Researcher: The target is a barstar family protein from Sphingomonadaceae: MRTIELDASNWRSFPDFYEALLAGLGAPDWHGRNLDALIDSMVYGGINTIERPFRIQVIGVATAGKDAVDELRNAIVALVEEGAECVISGDCASIEIGPAGKAD

The starting design is an antibody Fv: VH: EVQLVESGGGLVKPGGSLKLSCAASGFTVSKYFMSWVRQTPEKRLEWVAMIKKHRGKKYYPDSVKGRFTISRDNAKNTLYLQMSSLRSEDTAMYYCARDNAHPPGEYWGQGTLVTVSS VL: DIQMTQSPASQSASLGESVTITCLASQTISRNLAWYQQKPGKSPQLLIYAASYLVDGVPSRFSGSGSGTKFSFKISSLQAEDFVSYYCQQYLSYPYTFGGGTKLEIK

Structure prediction before any mutation:
């Protein structure tokens, strides 16, 4: 399983979250910077260089700006609703998108 | 060829109900984010419902929440908008739209007119 | 809710001129902004998304710019078919919201 590490320690606002995550996923420039776009590309695939299964490991969350951390939490909630396994605790967060299900 | 065809509009009294349909062709509705957008007589565009692909989670603005319900029938490849407790301010042209989240609003139907009047 | 303030509400211009339409968001929306054209009696058509990305087949005289809270839409060298209505839309978060529209009229 490929793991992509993001350092959140210098994120100030929610656009910093999207910029870091989308760069890590190898997203095209036209990718939306919103939760629906993340679901489309991360869960359903066919858009980013990185395809499921993969893990996003975020470090430095405790020193990130509140606005950026709030959007990370929003993304986790949305991804969990789509079947992702996510944890956020202390200075770290983890998002795991397993293999595509045969019933998806 | 992607096509969206709305139907079911008409005249209805305040407090009444109406169900709009959007027949889709050229794609599978459950594989896309689908929306209803209305245009008032004053030409304002207002998003009124979204259903997400796959799990079908639904979203509404406060102005229609509790009164409107978006749904789809995958066997008929059709999107619906069930409207109840209609008010005069709900008078509008109602469009269905196929969204892709990168942008919204890739394809729109021609619309169906709903008039709420005594 | 994110409010989109679009200006002007109407604009007169001559063929061959350039016009600029502005949308202001009540909070940052990053680049989650789309521009639509609407001809009389027709549904809206998407022209631009991600603030500046032209939909395939849209003429290059249309352009968009901006990020954060202020966005501009420009038509260079106006053609007769361009004198219709235009709307911006944010798609950062629900509810998605539109600007009030701009009707472009030939002088």
């Amino acid at each position: 399983m490929r793991t992509i590490e993001l350092d959140a320690s210098n994120w100030r606002s929610f656009p910093d979250f999207y910029e870091a995550l989308l760069a890590g996923l190898g997203a095209p420039d036209w990718h939306g910077r919103n939760l629906d776009a993340l679901i489309d590309s991360m869960v359903y695939g066919g858009i980013n260089t990185i395809e499921r299964p993969f893990r996003i490991q975020v470090i430095g969350v405790a020193t990130a700006g509140k606005d950026a951390v709030d959007e990370l939490r929003n993304a986790i909630v949305a991804l969990v609703e789509e079947g992702a396994e996510c944890v956020i605790s202390g200075d770290c967060a983890s998002i795991e998108i397993g293999p595509a299900g045969k019933a998806d | 060829e992607v096509q969206l065809v709305e139907s079911g509009g008409g005249l209805v009294k305040p407090g009444g109900s109406l169900k709009l349909s959007c027949a889709a062709s050229g794609f599978t509705v459950s594989k896309y984010f689908m929306s209803w957008v209305r245009q008032t007589p004053e030409k304002r565009l207002e998003w009124v419902a979204m259903i997400k692909k796959h799990r079908g989670k639904k979203y509404y603005p406060d102005s229609v929440k509790g009164r409107f319900t978006i749904s789809r029938d995958n066997a008929k490849n059709t999107l619906y908008l069930q409207m109840s407790s209609l008010r005069s301010e709900d008078t509008a042209m109602y469009y269905c739209a196929r969204d892709n989240a990168h942008p919204p609003g890739e394809y729109w139907g021609q619309g169906t007119l709903v008039t709420v009047s005594s | 809710d994110i409010q989109m303030t679009q200006s002007p509400a109407s604009q007169s211009a001559s063929l061959g001129e350039s016009v600029t339409i502005t949308c202001l968001a009540s909070q940052t929306i990053s680049r989650n902004l789309a521009w639509y054209q609407q001809k009389p009696g027709k549904s809206p058509q998407l022209l631009i998304y991600a603030a500046s990305y032209l939909v395939d087949g849209v003429p290059s005289r249309f352009s968009g710019s901006g990020s954060g809270t202020k966005f501009s839409f420009k038509i260079s060298s106006l053609q007769a078919e361009d004198f219709v209505s235009y709307y911006c839309q944010q798609y950062l978060s629900y509810p998605y919201t539109f600007g009030g529209g701009t009707k472009l009229e030939i002088k």

Where does the antibody sit?

Modeller: It covers target helix residues, including F14, D36, D40 and Y44, and a loop running from D29 to N34. The heavy chain faces the acidic D36 and D40, with H102 reaching across to W30 and H31. The light chain meets F14, W30, R33 and N34. Numbering is sequential along each chain, without a standard antibody scheme. Every structure and binding outcome here comes from computation rather than experiment.

Researcher: Heavy-chain K53 forms a salt bridge with target D40 and rests against Y44, while light-chain T28 touches F14. What happens with K53→L and T28→S together?

Modeller: Predicted affinity falls sharply, so the starting sequence remains the working design. The variant has no reliable pose from which to read contacts. Losing the positive charge beside D40 is a plausible cause, but the two substitutions cannot be separated.

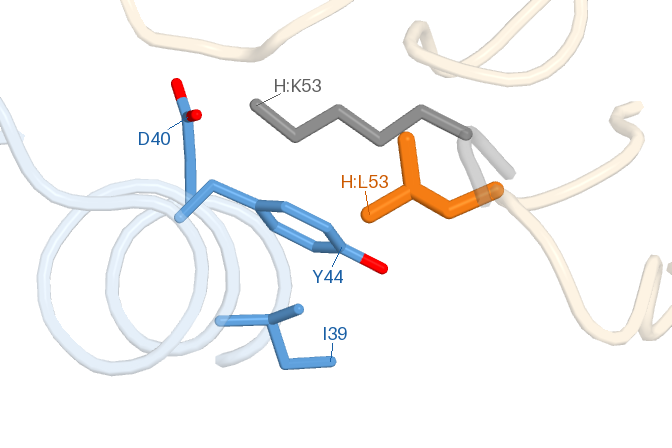
Heavy-chain K53→L near target I39, D40 and Y44, with the old side chain gray, the new one orange and target residues blue. The close-ups each come from a single predicted structure, whose polar contacts are dashed; the text goes by what most predictions agree on, which may be fewer bonds.

Researcher: Light-chain S30, in CDR-L1, lies against target F14. What about S30→D?

Modeller: This is a much better predicted binder and becomes the working design. The aspartate keeps F14, adds contact with P15 and R33, and forms a salt bridge with R33. Pairing with that arginine probably explains the gain.

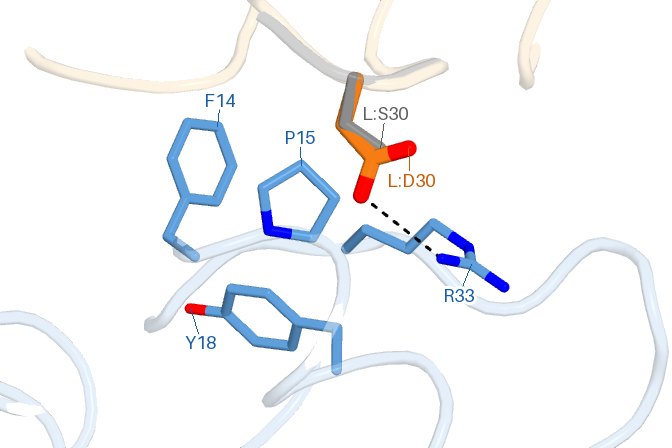
Light-chain S30→D with target F14, P15, Y18 and R33.

Researcher: Light-chain Y53, in CDR-L2, leans on target W30. How does Y53→F fare?

Modeller: Predicted affinity is about the same, and the substitution is not kept. Phenylalanine retains W30 and also touches D29, suggesting that the hydroxyl contributes little.

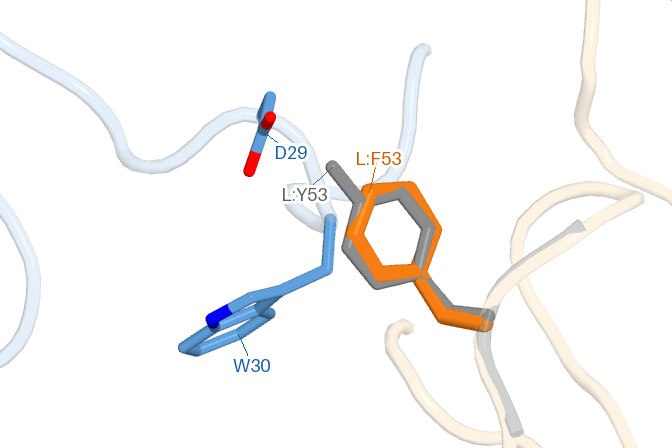
Light-chain Y53→F beside target D29 and W30.

Researcher: Light-chain A50 also touches target W30. And A50→V?

Modeller: The variant is expected to bind about as well, so alanine stays. Valine meets the same tryptophan, and its extra bulk finds no new partner.

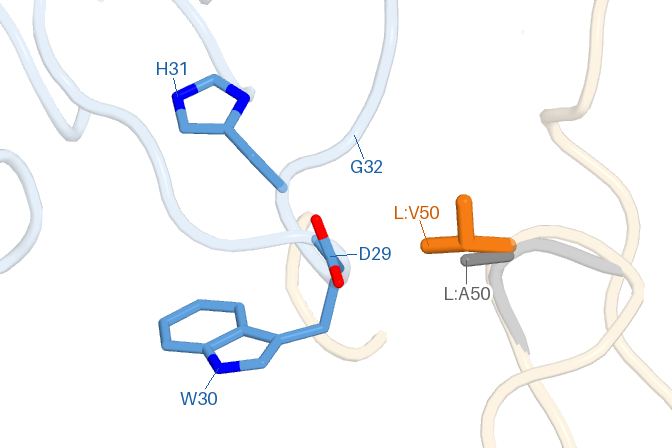
Light-chain A50→V alongside target D29, W30, H31 and G32.

Researcher: Light-chain D30 contacts target F14 and P15 and pairs with R33. What does D30→Q do?

Modeller: It is expected to reduce affinity greatly, and aspartate stays. Glutamine touches the same three residues and hydrogen bonds to the R33 backbone, but the salt bridge is gone. So is one between heavy-chain R55 and target E82. Similar packing apparently cannot replace the negative charge.

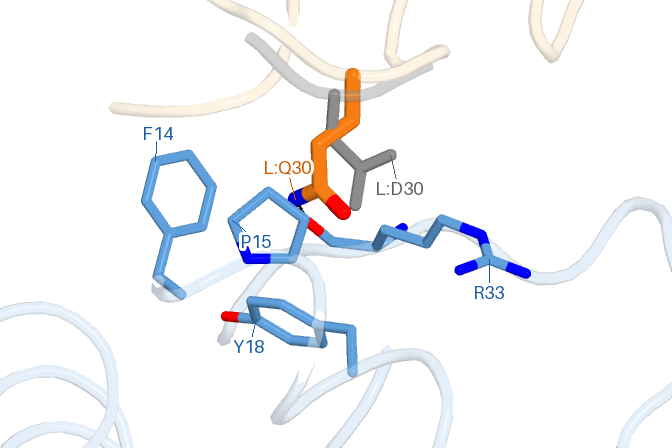
Light-chain D30→Q with target F14, P15, Y18 and R33.

Researcher: Heavy-chain F33, in CDR-H1, sits against target D36, and light-chain Y53 against W30. Suppose F33→H is combined with Y53→F?

Modeller: Predicted affinity rises, and both enter the working design. Heavy-chain H33 only grazes D36, while light-chain F53 touches D29 and W30. Since Y53→F alone made little difference, the gain seems to need the histidine, by itself or in combination. A polar ring may suit the acidic surroundings, though the contacts offer no clear explanation.

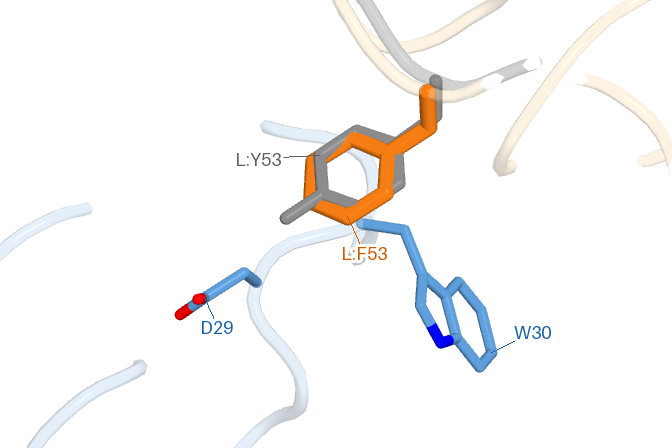
Light-chain Y53→F next to target D29 and W30.

Researcher: Heavy-chain H33 has that faint contact with target D36, and heavy-chain K52 forms a salt bridge with it. What comes of H33→Y with K52→E?

Modeller: The pair gives a far poorer predicted binder and is dropped. Tyrosine settles against D36, but the glutamate puts negative charge near both D36 and E82. Light-chain R31 also loses contact with target R33. Turning attraction into repulsion is the likeliest cause, though K52→E is not isolated.

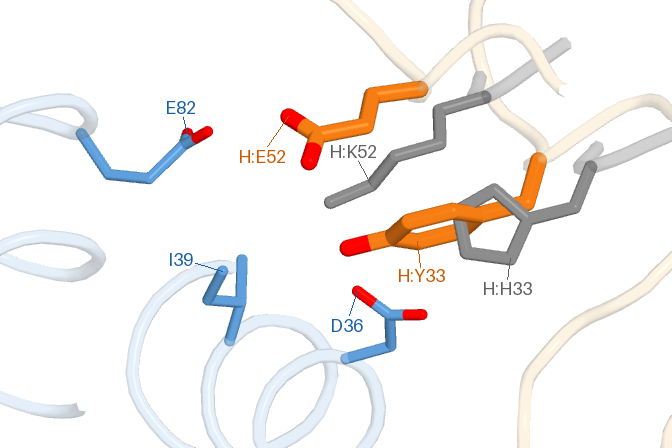
Heavy-chain K52→E and H33→Y near target D36, I39 and E82.

Researcher: Light-chain Y91 brushes target N34, much as heavy-chain H33 brushes D36. How about H33→W with Y91→L?

Modeller: Predicted affinity hardly moves, and neither is kept. Tryptophan reaches D36 and I39, and the leucine's backbone hydrogen bonds to N34. Heavy-chain A101 gains contact with D40 and light-chain N32 with N34, while light-chain R31 loses R33. Added contacts need not bring a net benefit.

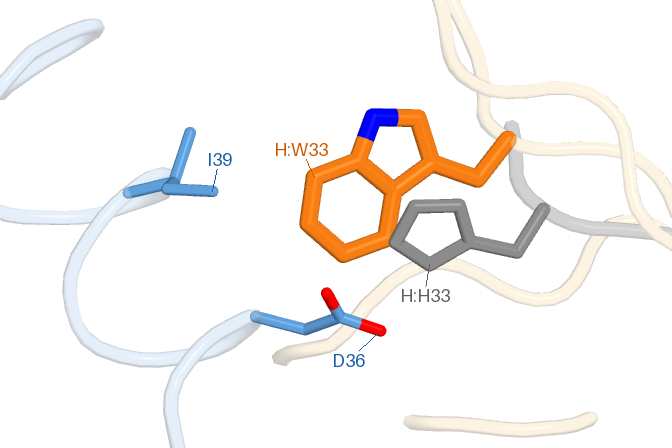
Heavy-chain H33→W with target D36 and I39.

Researcher: In CDR-H3, heavy-chain A101 touches target D36 and A37, and its backbone hydrogen bonds to N34. Heavy-chain P103 has no consistent target contact. What about A101→P with P103→R?

Modeller: Together they are expected to enhance affinity, and both join the working design. Proline preserves the alanine's contacts, and arginine finds no stable partner, so contacts don't explain the gain. Proline might stiffen the loop, or arginine might complement the target's overall negative charge, but neither can be credited alone.

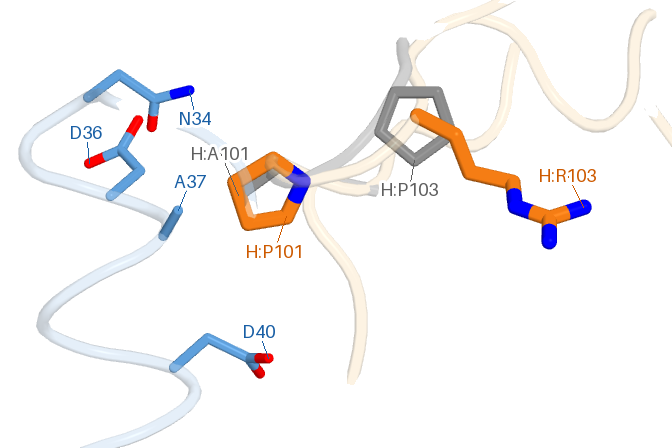
Heavy-chain A101→P and P103→R near target N34, D36, A37 and D40.

Researcher: Heavy-chain H54 rests on target Y44, and heavy-chain H33 still skims D36. What follows from H33→Y with H54→G?

Modeller: Predicted affinity is essentially unchanged, and both histidines stay. Tyrosine contacts D36, while glycine gives up Y44. That contact may be dispensable, or the two effects may cancel. Tyrosine's tolerance here also supports blaming K52→E for the earlier drop.

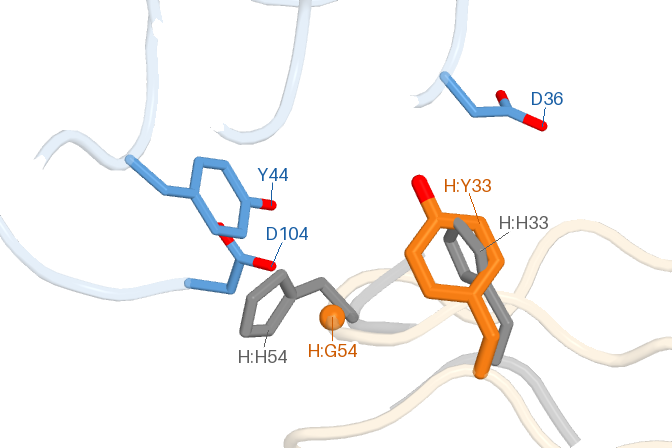
Heavy-chain H33→Y and H54→G with target D36, Y44 and D104.

Researcher: Heavy-chain P101 lies against target D36 and A37, with its backbone bonded to N34. Light-chain D30 pairs with R33. What do P101→R and D30→N do together?

Modeller: Predicted affinity falls steeply, and the working design stands. Arginine keeps the proline's contacts and adds a salt bridge with D36. Asparagine still touches F14, P15 and R33 but cannot form a salt bridge. This echoes the glutamine result, although the arginine may share the blame.

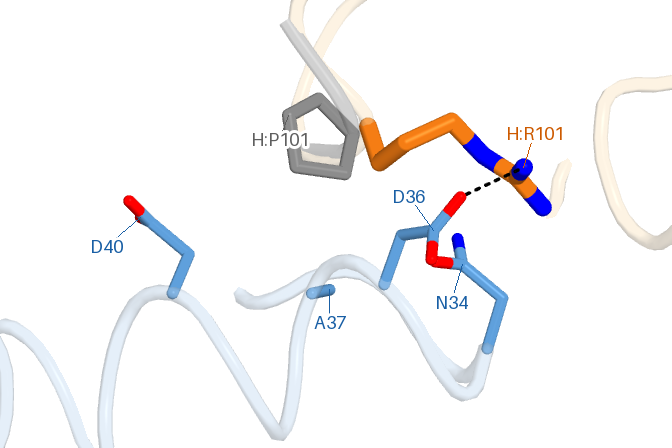
Heavy-chain P101→R among target N34, D36, A37 and D40.

Researcher: Light-chain L92, in CDR-L3, touches target F14 and N34. What if L92→H accompanies heavy-chain P101→R, replacing the proline beside N34, D36 and A37?

Modeller: That variant is a much poorer predicted binder and is set aside. Arginine now pairs with D40 and loses the proline's contacts, while histidine keeps only F14. Elsewhere, heavy-chain K57 gains a salt bridge with E81, light-chain Y96 hydrogen bonds to D36, and light-chain A50 loses W30. The interface appears to shift, and the new polar contacts seemingly fail to compensate.

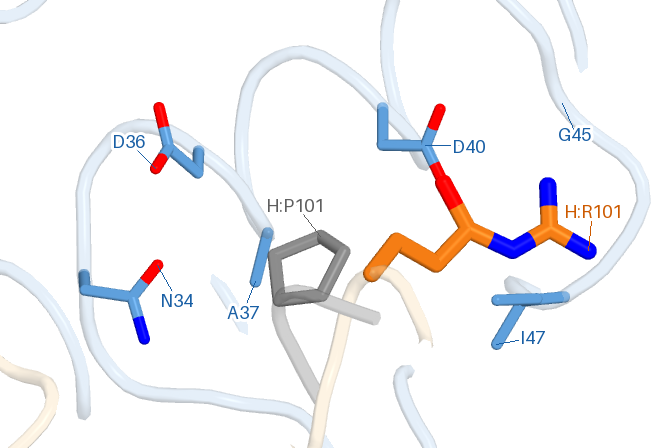
Heavy-chain P101→R with target N34, D36, A37, D40, G45 and I47.

Researcher: And heavy-chain P101→R by itself, at that same spot against target N34, D36 and A37?

Modeller: It is expected to reduce affinity, though less than either pairing, so proline stays. Arginine retains the backbone hydrogen bond and packing, with no salt bridge. All three arginine variants lose ground, whether or not a bridge forms, suggesting that this position prefers a compact or rigid residue. The light-chain substitutions probably deepened the other two losses.

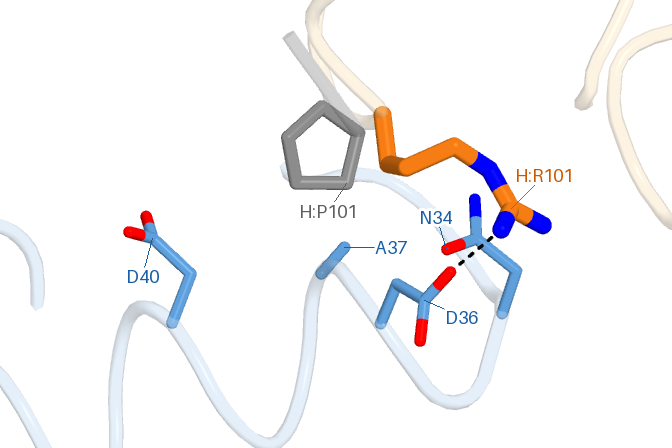
Heavy-chain P101→R beside target N34, D36, A37 and D40.

Researcher: Light-chain A50 has its methyl group against target W30. What about A50→G?

Modeller: Predicted affinity stays level, and alanine is retained. Glycine makes no lasting target contact. With valine also neutral, this position seems to contribute little.

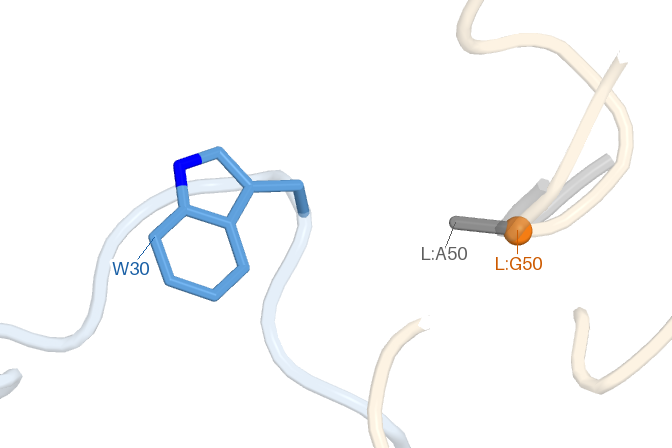
Light-chain A50→G near target W30.

Researcher: Light-chain F53 touches target D29 and W30, and light-chain Y94 hydrogen bonds to D36. How do F53→L and Y94→L fare?

Modeller: No appreciable change in affinity is expected, and neither is adopted. L53 keeps W30 alone, L94 loses hold of the target, and light-chain A50 slips off W30. An aliphatic residue seems adequate at 53, and D36 may be sufficiently served by heavy-chain K52.

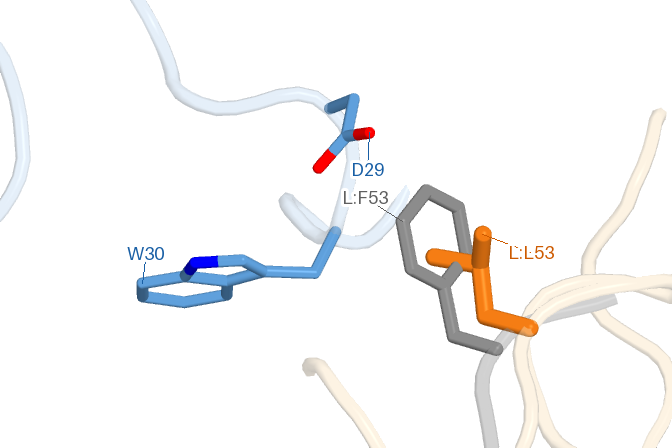
Light-chain F53→L beside target D29 and W30.

Researcher: Light-chain Y91 makes only glancing contact with target N34. What does Y91→K do?

Modeller: Predicted affinity falls, so tyrosine stays. Lysine likewise just skims N34, and light-chain Y96 gains a hydrogen bond to D36, which leaves the loss unexplained by contacts. Leucine was tolerated here alongside another substitution, so perhaps a charge is unwelcome in this environment.

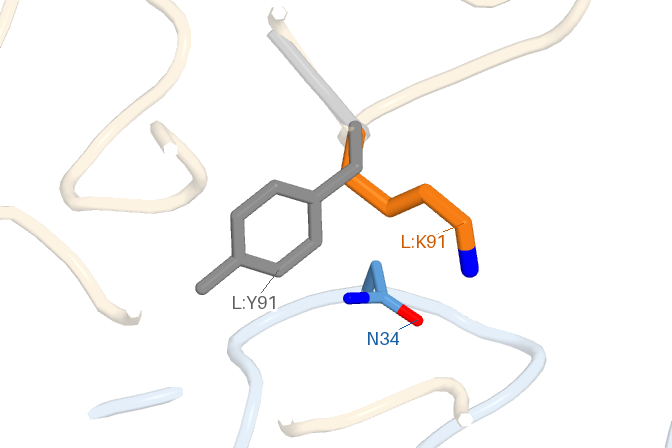
Light-chain Y91→K near target N34.

Researcher: Which design comes out best overall?

Modeller: The one carrying heavy-chain F33→H, A101→P and P103→R with light-chain S30→D and Y53→F. It is a far better predicted binder than the start, with a confidently modelled interface.

Its sequence is: VH: EVQLVESGGGLVKPGGSLKLSCAASGFTVSKYHMSWVRQTPEKRLEWVAMIKKHRGKKYYPDSVKGRFTISRDNAKNTLYLQMSSLRSEDTAMYYCARDNPHRPGEYWGQGTLVTVSS VL: DIQMTQSPASQSASLGESVTITCLASQTIDRNLAWYQQKPGKSPQLLIYAASFLVDGVPSRFSGSGSGTKFSFKISSLQAEDFVSYYCQQYLSYPYTFGGGTKLEIK

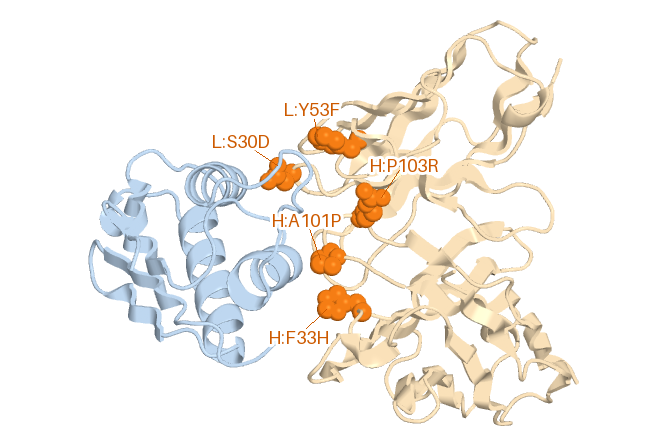
The final complex, with the target pale blue, the binder pale orange and side chains that differ from the start as orange spheres.

Researcher: What does this target want from a binder?

Modeller: The predictions favor well-placed complementary charges. The clearest case is aspartate at light-chain 30, facing target R33. Lysines at heavy-chain 52 and 53, facing D36 and D40, also look important, though each was changed only in a pair.

They also favor compact proline at heavy-chain 101, together with arginine at 103, and histidine over phenylalanine at heavy-chain 33, at least alongside light-chain F53. Heavy-chain H102 and light-chain N32 hydrogen bond to the target's loop, but neither was varied. Around target W30, light-chain 50 accepts small nonpolar residues and 53 accepts a ring or leucine.

The predictions argue against neutral amides at light-chain 30, an acid at heavy-chain 52, arginine at heavy-chain 101 and lysine at light-chain 91. Although the site is acidic, positive charge appears to help only in the right places.